Ranking antibody variants against the TusC homolog of Pseudomonas aeruginosa

The target is the Pseudomonas aeruginosa TusC homolog: MSQSLLIISRQSPWSGPSAREALDIALAGGAFDLPVGMLFLDDGAFQLAPGQHPAHLQQKDLQANLQALPMFGVDDLYVSARSLRERGLAEERLALAVEVLDDQALRDLLQRYDQVITL

The starting design is an antibody Fv: VH: EVQLVQSGAEVKKPGESLKISCKGSGYFFTSLRIGWVRQMPGKGLEWMGIINPGDGKTRYSPSFQGQVTISADKSITTAYLQWSSLKASDTAMYYCARPYINYKLGYWGQGTLVTVSS VL: DIVMTQTPLSSPVTLGQPASISCRSSQSLVRYNGVTFLSWLQQRPGQPPRLLIYDLSNRFSGVPDRFSGSGAGTDFTLKISRVEAEDVGVYYCMQDLNKTITFGGGTKVEIK

Predicted structure:
Amino acid sequence: MSQSLLIISRQSPWSGPSAREALDIALAGGAFDLPVGMLFLDDGAFQLAPGQHPAHLQQKDLQANLQALPMFGVDDLYVSARSLRERGLAEERLALAVEVLDDQALRDLLQRYDQVITL
Amino acid sequence: EVQLVQSGAEVKKPGESLKISCKGSGYFFTSLRIGWVRQMPGKGLEWMGIINPGDGKTRYSPSFQGQVTISADKSITTAYLQWSSLKASDTAMYYCARPYINYKLGYWGQGTLVTVSS
Amino acid sequence: DIVMTQTPLSSPVTLGQPASISCRSSQSLVRYNGVTFLSWLQQRPGQPPRLLIYDLSNRFSGVPDRFSGSGAGTDFTLKISRVEAEDVGVYYCMQDLNKTITFGGGTKVEIK
């Protein structure tokens, strides 16, 4: 039985390499058929910004690669509702299909993975 | 609070088309993913399928694949269940439901009664 | 498809007495380091279903503590410690393993 992994991506596309590193780990896990989920939290929510948002204009290559996640079998994708609200990001306009979770559901999510790594 | 409000009851004849709706509302950020469940008169619950409005992808129960169309308009947080040609056996209560987490159906609409008779 | 089988079909119960409803799955529902993908729904007469228990034993918001779920692997039980008049209705087990859903056939709880 494969161990499950949740990757928490907390950094904006413009604040260093962490967003890309989280994505690369998720894609690698999916490529090996590991049960991998990805949670966008805090400034990581900016990775999901719509095409007209200033964050998207700065990070086109990252967002294109995020779109590959379902193709690599990583389709358990989540974002914090609070993180979106605090950053003025509208759920219906996100660039990637993700499940939006309130704080209670986030706590439940974290308990369902064998390993959780945060970047 | 999360609410799912469905369109009103329908009385139709066999062969007619029909599109019923389910509008989600509630706290600022709720999941757009919406599923449909059929309950025939006096019978149990049957999973029909679900849509993720973010990418438009659907997942149908094998029993309903090709029998109905599930669609959504995420700009108004509304999902639809649609028949191109109704049969008398489509007479049922239809619920929309939204997951709490994963596919655990935590939030339910009030139901739409569809009656198909000659 | 994972088949969910419920027993009994009907469970007449005296007010204040316990009730026990069984559900069996055609395969194990255990995933994610022991998480069991089994839920229980309640449908009161004339109402939509509501979620009672998720992931085997977790009570959903607003569900009284007289409801409890238990089980292992493929055999599951919903217990009502003391049946109240408002507990009349049909109870369904539900699995959501592998991003698909199937329901049990339902168990009617009624006051005798």

All structures and binding effects described here are computed, and none is measured. Binder residues carry HC or LC for heavy or light chain, numbered sequentially along each; unprefixed residues belong to the target.

At the start, HC Tyr100 and HC Ile101 rest against the target helix bearing Ala105, Asp108 and Leu109. HC Asn102 hydrogen-bonds to Tyr78 and Arg112, and LC Tyr54 to Asp108. Arg112 pairs with LC Asp55 but also lies near the positive HC Lys104. Further salt bridges join HC Arg33 to Glu99, and LC Lys99 to Asp75 and Asp76. Each candidate is built on, and compared with, the best design so far, called the incumbent.

Candidate 1 has tyrosine in place of HC Asn102, tryptophan in place of LC Val35 and lysine in place of LC Tyr54. It shows reduced predicted binding. No reliable pose emerges. Disturbing the hydrogen bonds to Tyr78, Arg112 and Asp108 may contribute, but no single change can be blamed.

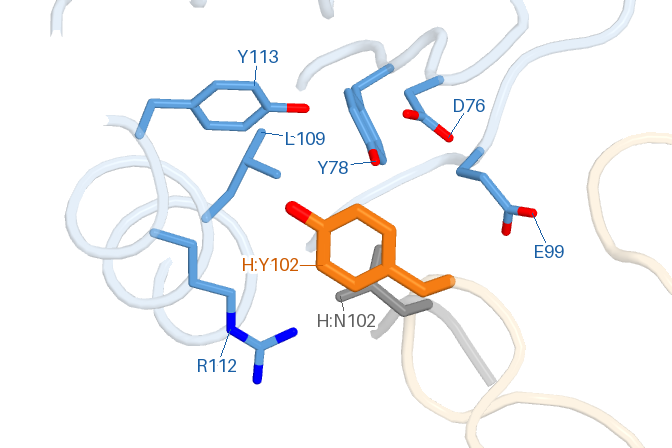
Tyrosine (orange) in place of HC Asn102 (gray), with target residues including Tyr78 and Arg112 in blue. Throughout, dashed lines are the polar contacts of just the one model drawn; some don't hold up in repeat predictions, and the text doesn't count them.

Candidate 2 has leucine in place of HC Thr30, histidine in place of HC Arg59 and tryptophan in place of LC Asp55. According to the prediction, it is far worse at holding the target. Its placement is uncertain. The HC positions had little contact to lose, so suspicion falls on removing the acid that paired with Arg112.

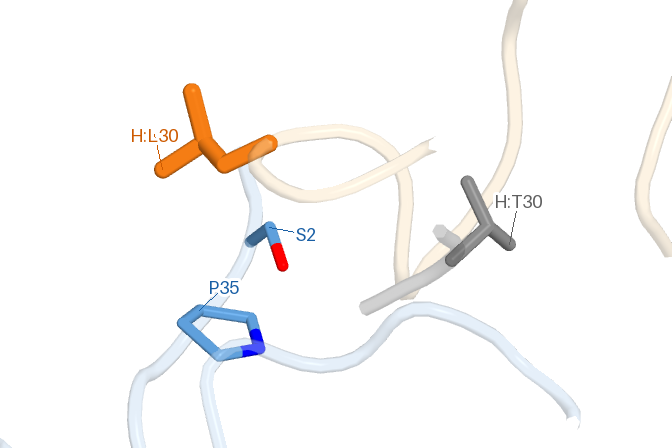
Leucine in place of HC Thr30, with Ser2 and Pro35, the old binder overlaid on the new pose.

Candidate 3 has asparagine in place of HC Phe29, leucine in place of HC Tyr100 and lysine in place of HC Ile101. Against the incumbent, it loses heavily on predicted affinity. The model cannot place it confidently, possibly because two of the replaced side chains held HC CDR3 against the helix.

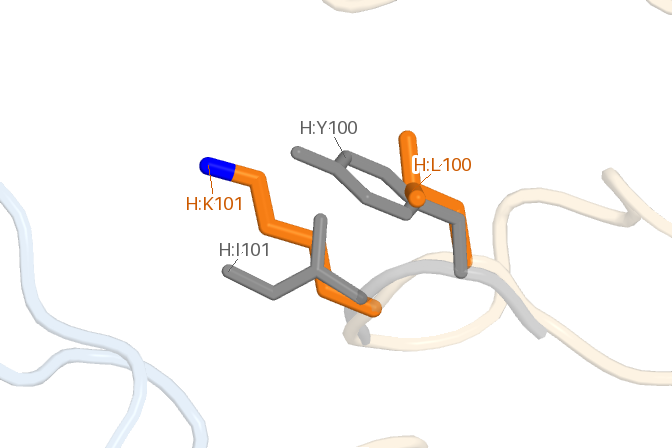
Leucine in place of HC Tyr100 and lysine in place of HC Ile101, the old binder overlaid on the new pose.

Candidate 4 has phenylalanine in place of HC Ile101. Calculations indicate that this is about neutral toward complex formation. The ring meets Asp108 and Arg112, where isoleucine met Asp108 and Leu109. HC Tyr100 leaves Ala105 while LC Arg31 gains a salt bridge to Asp114, so gains and losses may cancel. The incumbent stays.

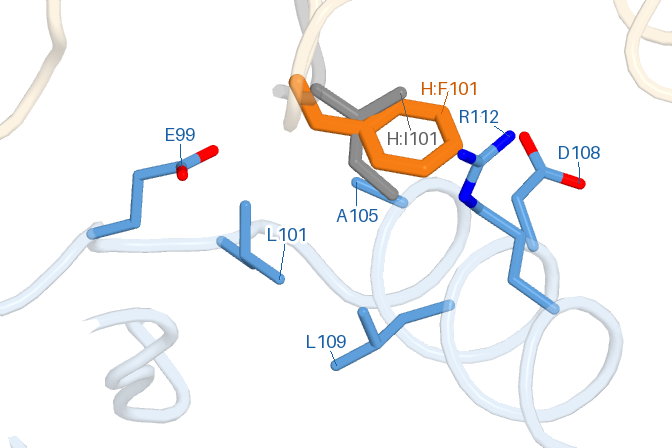
Phenylalanine in place of HC Ile101, with Asp108, Leu109 and Arg112.

Candidate 5 has histidine in place of HC Leu32, phenylalanine in place of HC Tyr100 and tyrosine in place of HC Ile101. Predicted affinity is roughly maintained. The histidine grazes Glu99 and Val100, and the new tyrosine lies along the helix. Phenylalanine lacks the hydroxyl to bond with Asp108, and HC Asn102 loses its bond to Arg112. The incumbent is unchanged.

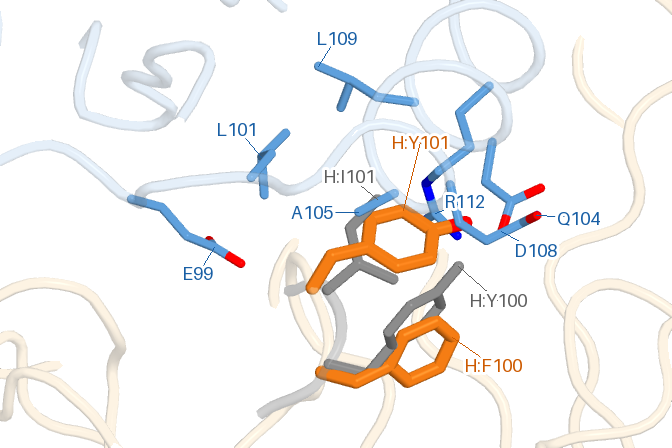
Phenylalanine in place of HC Tyr100 and tyrosine in place of HC Ile101, with Ala105, Asp108 and Arg112.

Candidate 6 has only histidine in place of HC Leu32. Predicted affinity moves upward, making this the incumbent. Leucine had no lasting contact, whereas the polar ring hydrogen-bonds to the backbone of Val100, in a target strand. Its CDR1 neighbor HC Ser31 gains bonds to Val100 and Glu91. The other changes in candidate 5 apparently offset this benefit.

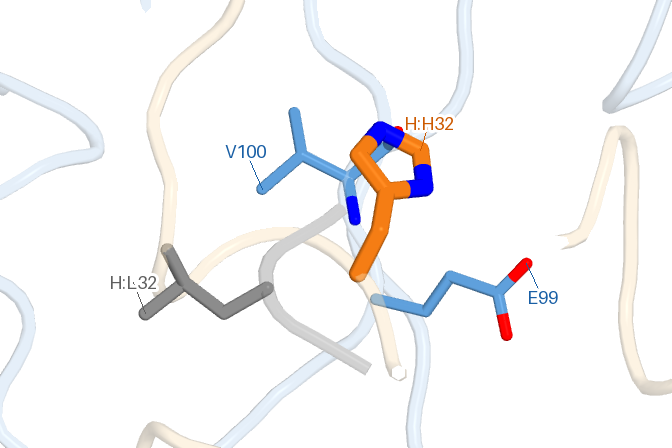
Histidine in place of HC Leu32, with Glu99 and Val100, the old binder overlaid on the new pose.

Candidate 7 has asparagine in place of HC Ser31, asparagine in place of LC Tyr54 and tyrosine in place of LC Lys99. It shows improved predicted binding, and all three carry forward. HC Asn31 bonds to the Glu91 backbone, framework residue LC Asn54 only brushes Asp108, and LC Tyr99 trades salt bridges for a hydrogen bond to Asp76. With so much given up, the contacts do not readily explain the gain.

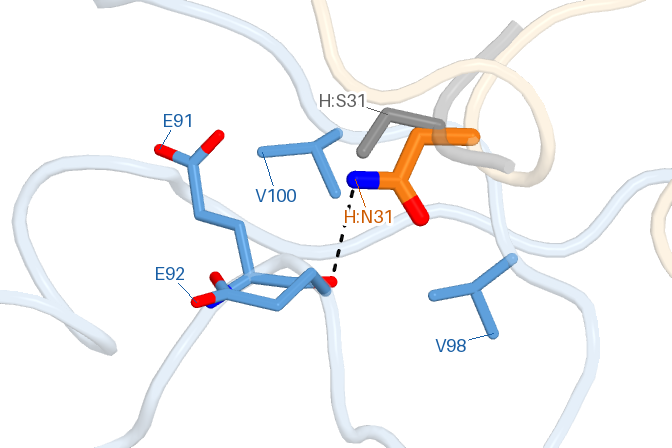
Asparagine in place of HC Ser31, with Glu91 and Val100.

Candidate 8 has threonine in place of HC Phe28, lysine in place of LC Val35 and tyrosine in place of LC Phe37. The prediction makes it much worse at holding the target. The old side chains lay against Glu91 and Glu92, Gln111, and Arg112, respectively. Without a dependable new pose, the cause stays open.

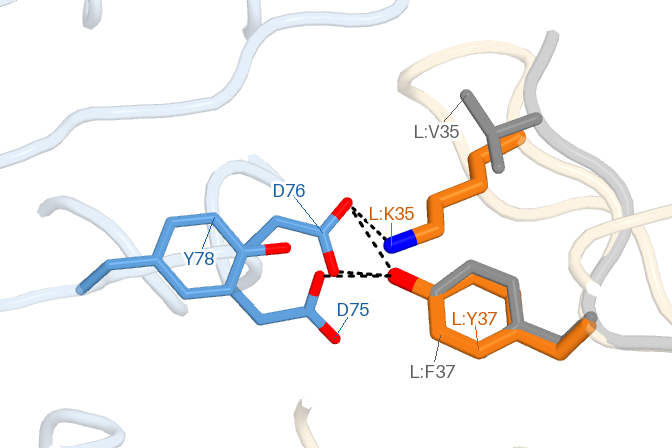
Lysine in place of LC Val35 and tyrosine in place of LC Phe37, with Asp75, Asp76 and Tyr78, the old binder overlaid on the new pose.

Candidate 9 has tyrosine in place of HC Lys57, tryptophan in place of LC Tyr32 and lysine in place of LC Asn33. It loses to the incumbent on computed affinity. HC Tyr57 touches Asp75 but cannot keep the salt bridge. LC CDR1 stays against Asp114 yet loses hydrogen bonds to the backbones of Met1, Ser2, Gln111 and Tyr113. Added packing seems a poor substitute for these polar links.

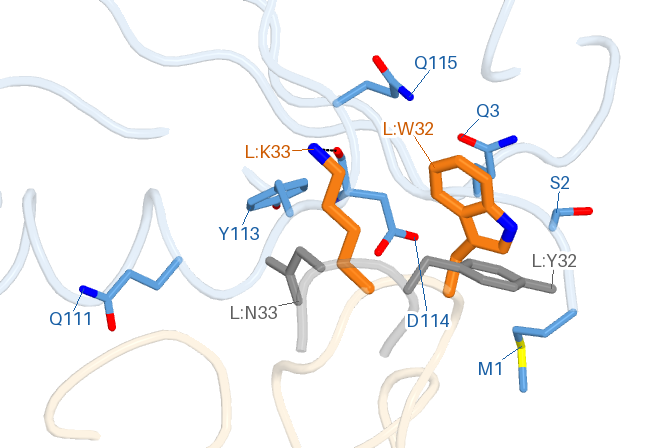
Tryptophan in place of LC Tyr32 and lysine in place of LC Asn33, with Met1, Gln3 and Asp114.

Candidate 10 has only tyrosine in place of LC Phe37. Calculations indicate that this disfavors complex formation. The ring stays against Arg112 and adds a hydrogen bond to its backbone. However, HC Asn102 loses its bond to Arg112 and LC Tyr32 its bond to Met1, so the new link may cost more than it supplies.

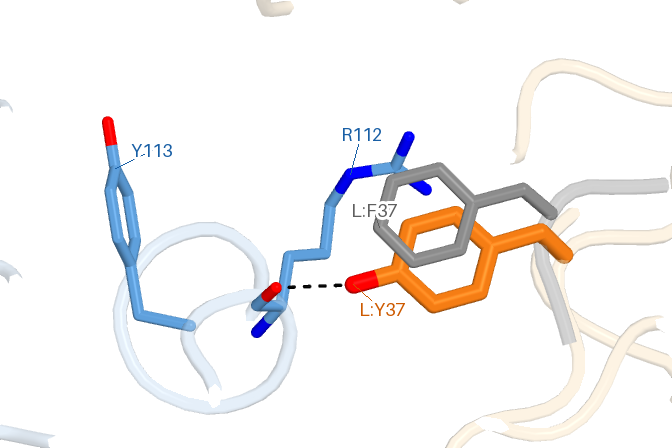
Tyrosine in place of LC Phe37, with Arg112 and Tyr113.

Candidate 11 has glutamine in place of HC Asn102. Predicted affinity increases slightly, and the change is kept. Asparagine bonded to Tyr78, Arg112 and, through its backbone, Glu99. Glutamine bonds to Arg112 and Tyr113 and rests against Leu109. Its extra methylene plausibly extends the reach of the same amide chemistry.

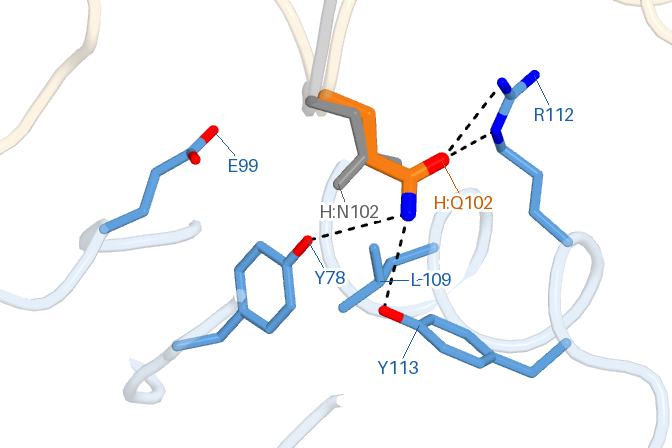
Glutamine in place of HC Asn102, with Tyr78, Leu109, Arg112 and Tyr113.

Candidate 12 has tyrosine in place of HC His32, glutamine in place of HC Lys104 and glutamate in place of LC Asp96. Modelled affinity hardly moves, so none is kept. Tyrosine bonds to the Val100 backbone, glutamine removes a positive charge beside Arg112, and glutamate preserves a salt bridge to that arginine. HC Asn31 loses its bond to Glu91, which may offset the gains.

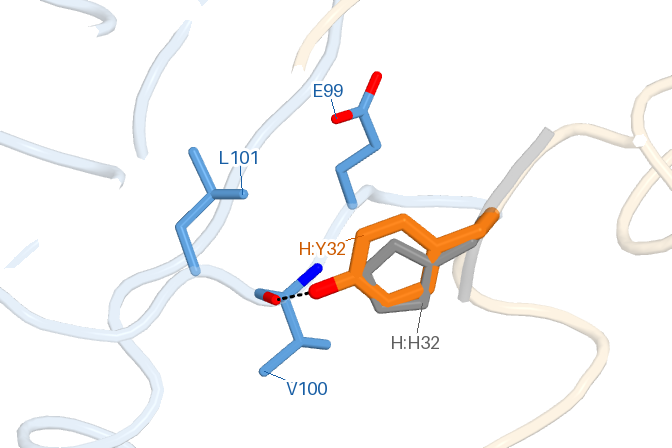
Tyrosine in place of HC His32, with Glu99, Val100 and Leu101.

Candidate 13 has leucine in place of HC Asn52. It shows improved predicted binding and becomes the incumbent. This CDR2 position had no stable contact and now presses against Ala97, a natural nonpolar pairing. HC Asn31 also gains a backbone bond with Val100, and HC Arg59 a salt bridge with Asp76, suggesting better seating overall.

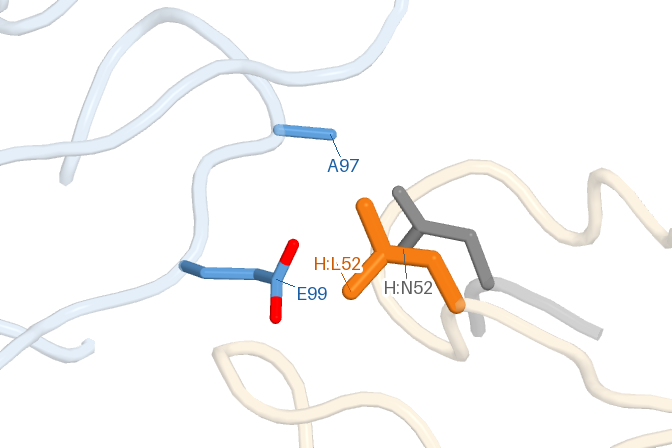
Leucine in place of HC Asn52, with Ala97 and Glu99.

Candidate 14 has leucine in place of HC Gln102. According to the prediction, the binder becomes far worse at holding the target. Leucine touches Tyr78 and Arg112 but cannot reproduce the amide's hydrogen bonds to them or to Tyr113. Since the side chains are similar in size, polarity appears to be what this site needs.

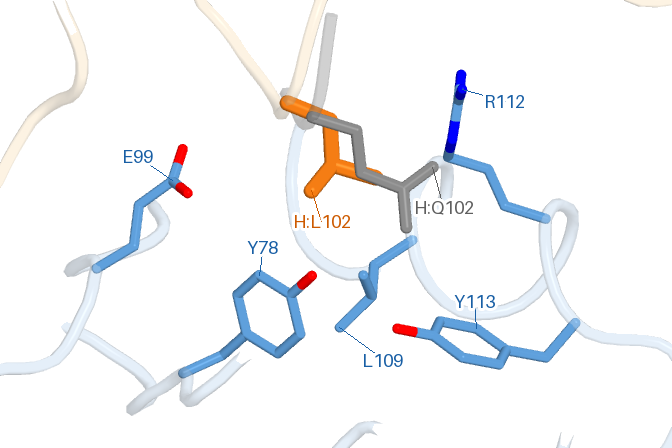
Leucine in place of HC Gln102, with Tyr78, Arg112 and Tyr113.

Candidate 15 has serine in place of HC Asn31. It roughly ties on predicted affinity, and the incumbent stays. A bond to the Val98 backbone goes, while HC His32 gains one to Val100. Both serine and asparagine pair backbone to backbone with Val100, which may explain the tolerance.

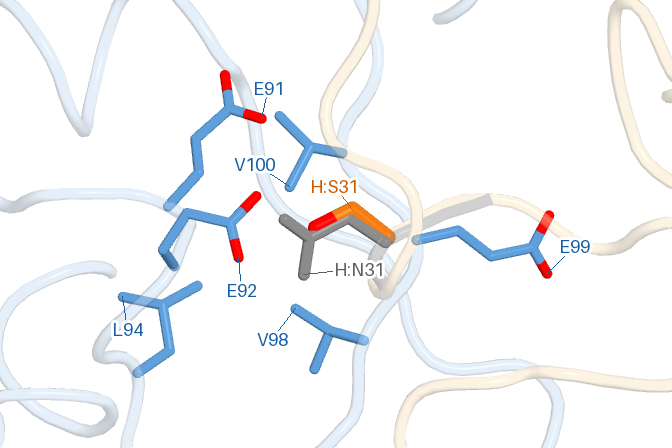
Serine in place of HC Asn31, with Glu91, Val98 and Val100.

Candidate 16 has threonine in place of HC Phe28, lysine in place of HC Arg33 and tyrosine in place of HC Lys104. Calculations indicate that together they favor complex formation, and all are kept. Threonine adds a hydrogen bond to Glu91, lysine retains salt bridges to Asp76 and Glu99, and tyrosine replaces a like charge beside Arg112 with a hydrogen bond. Relieved repulsion is a plausible contributor, though no change is isolated.

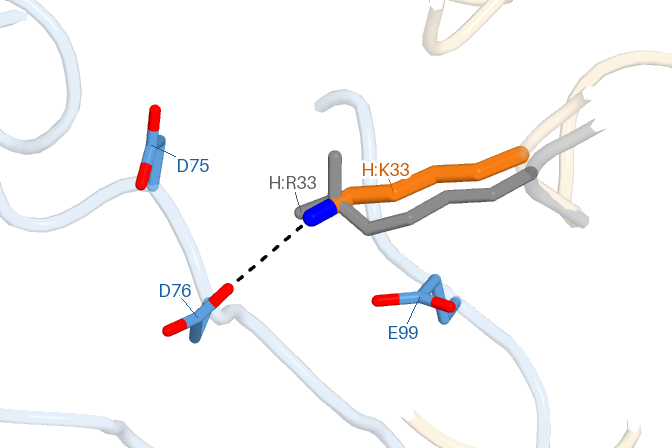
Lysine in place of HC Arg33, with Asp75, Asp76 and Glu99.

Candidate 17 has alanine in place of HC Pro99, leucine in place of HC Gln102 and aspartate in place of LC Asn33. Predicted affinity decreases sharply. Alanine, like proline, makes no lasting contact, and leucine again forfeits the amide's hydrogen bonds. Aspartate loses asparagine's hold on the stretch from Gln111 to Asp114, perhaps because Asp114 repels it.

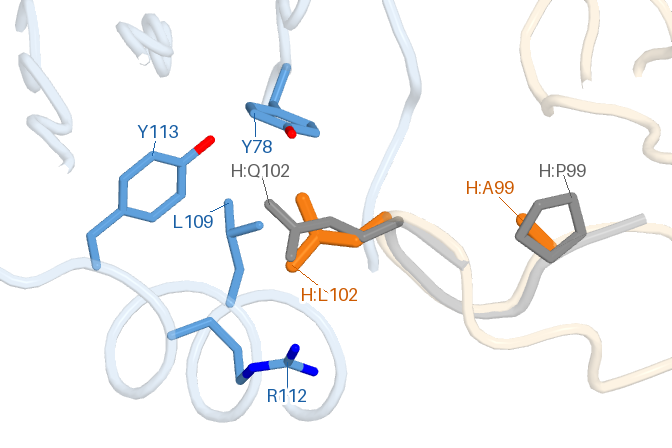
Alanine in place of HC Pro99 and leucine in place of HC Gln102, with Leu109, Arg112 and Tyr113.

Candidate 18 has serine in place of HC Asn31, asparagine in place of HC Leu52 and lysine in place of LC Tyr99. Predicted affinity moves slightly upward, and these starting residues return to the incumbent. Serine bonds to Glu91, lysine regains salt bridges to Asp75 and Asp76, and HC Tyr103 adds a bond to Asp76. Together these may just outweigh the weakened contact with Ala97.

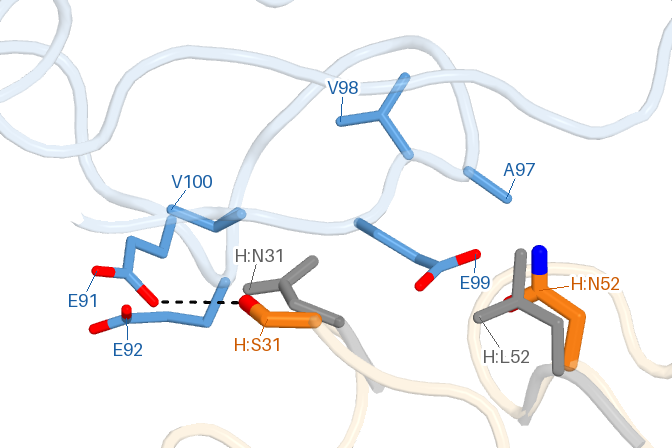
Serine in place of HC Asn31 and asparagine in place of HC Leu52, with Glu91, Ala97 and Val100.

Candidate 19 has tyrosine in place of LC Phe37. It shows essentially unchanged predicted binding and is not kept. As in candidate 10, tyrosine bonds to the Arg112 backbone while LC Tyr32 loses its bond to Met1. The milder result suggests that the cost depends on the surrounding residues.

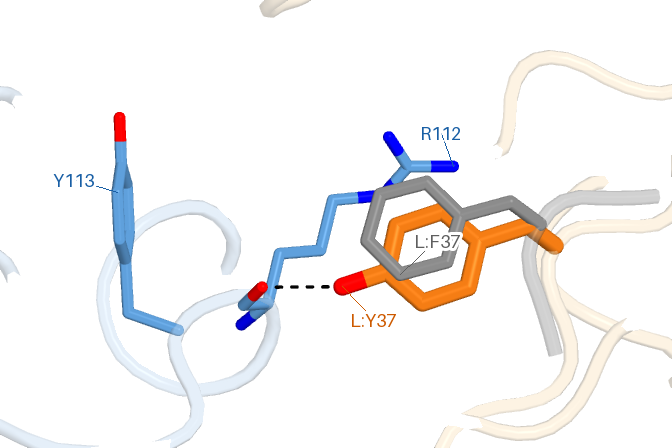
Tyrosine in place of LC Phe37, with Arg112 and Tyr113.

The best design overall is candidate 18, predicted to bind far better than the start: VH: EVQLVQSGAEVKKPGESLKISCKGSGYTFTSHKIGWVRQMPGKGLEWMGIINPGDGKTRYSPSFQGQVTISADKSITTAYLQWSSLKASDTAMYYCARPYIQYYLGYWGQGTLVTVSS VL: DIVMTQTPLSSPVTLGQPASISCRSSQSLVRYNGVTFLSWLQQRPGQPPRLLINDLSNRFSGVPDRFSGSGAGTDFTLKISRVEAEDVGVYYCMQDLNKTITFGGGTKVEIK

It differs from the start by HC Thr28, HC His32, HC Lys33, HC Gln102, HC Tyr104 and LC Asn54, and its interface is modelled with confidence.

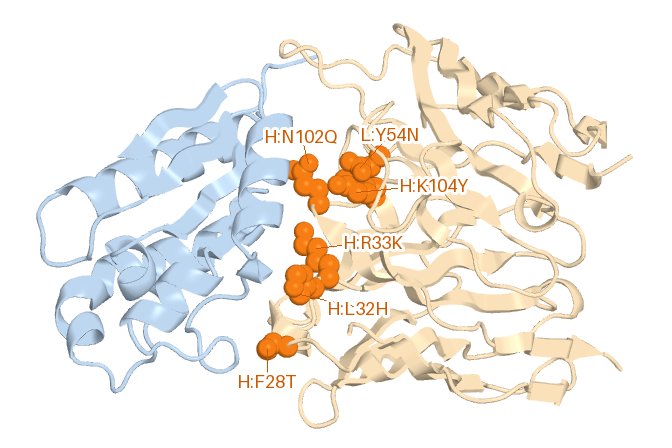
The final complex, with the target pale blue, the binder pale orange and side chains that differ from the start as orange spheres.

The predictions favor a binder that surrounds Arg112 with complementary chemistry: acids at LC Asp55 and LC Asp96, aromatic rings at LC Phe37 and HC Tyr104, and an amide at HC Gln102 that also reaches Tyr78 and Tyr113. HC Tyr100 and HC Ile101 cover the adjoining helix, and the latter position tolerates phenylalanine.

Opposite Asp75, Asp76 and Glu99, they favor positive side chains, supplied by HC Lys33, HC Arg59 and LC Lys99. Small hydroxyl residues, HC Thr28 and HC Ser31, suit Glu91. Exposed target backbone is met by hydrogen-bonding side chains: HC His32 at Val100, LC Tyr32 at Met1, and LC Asn33 at Gln111 and Tyr113.

The predictions argue most clearly against leucine in place of HC Gln102, and find no benefit in tyrosine in place of LC Phe37. Bulk in place of LC Asp55, positive charge in place of HC Ile101 and either charge in place of LC Asn33 also look worth avoiding, although that evidence comes only from combined changes.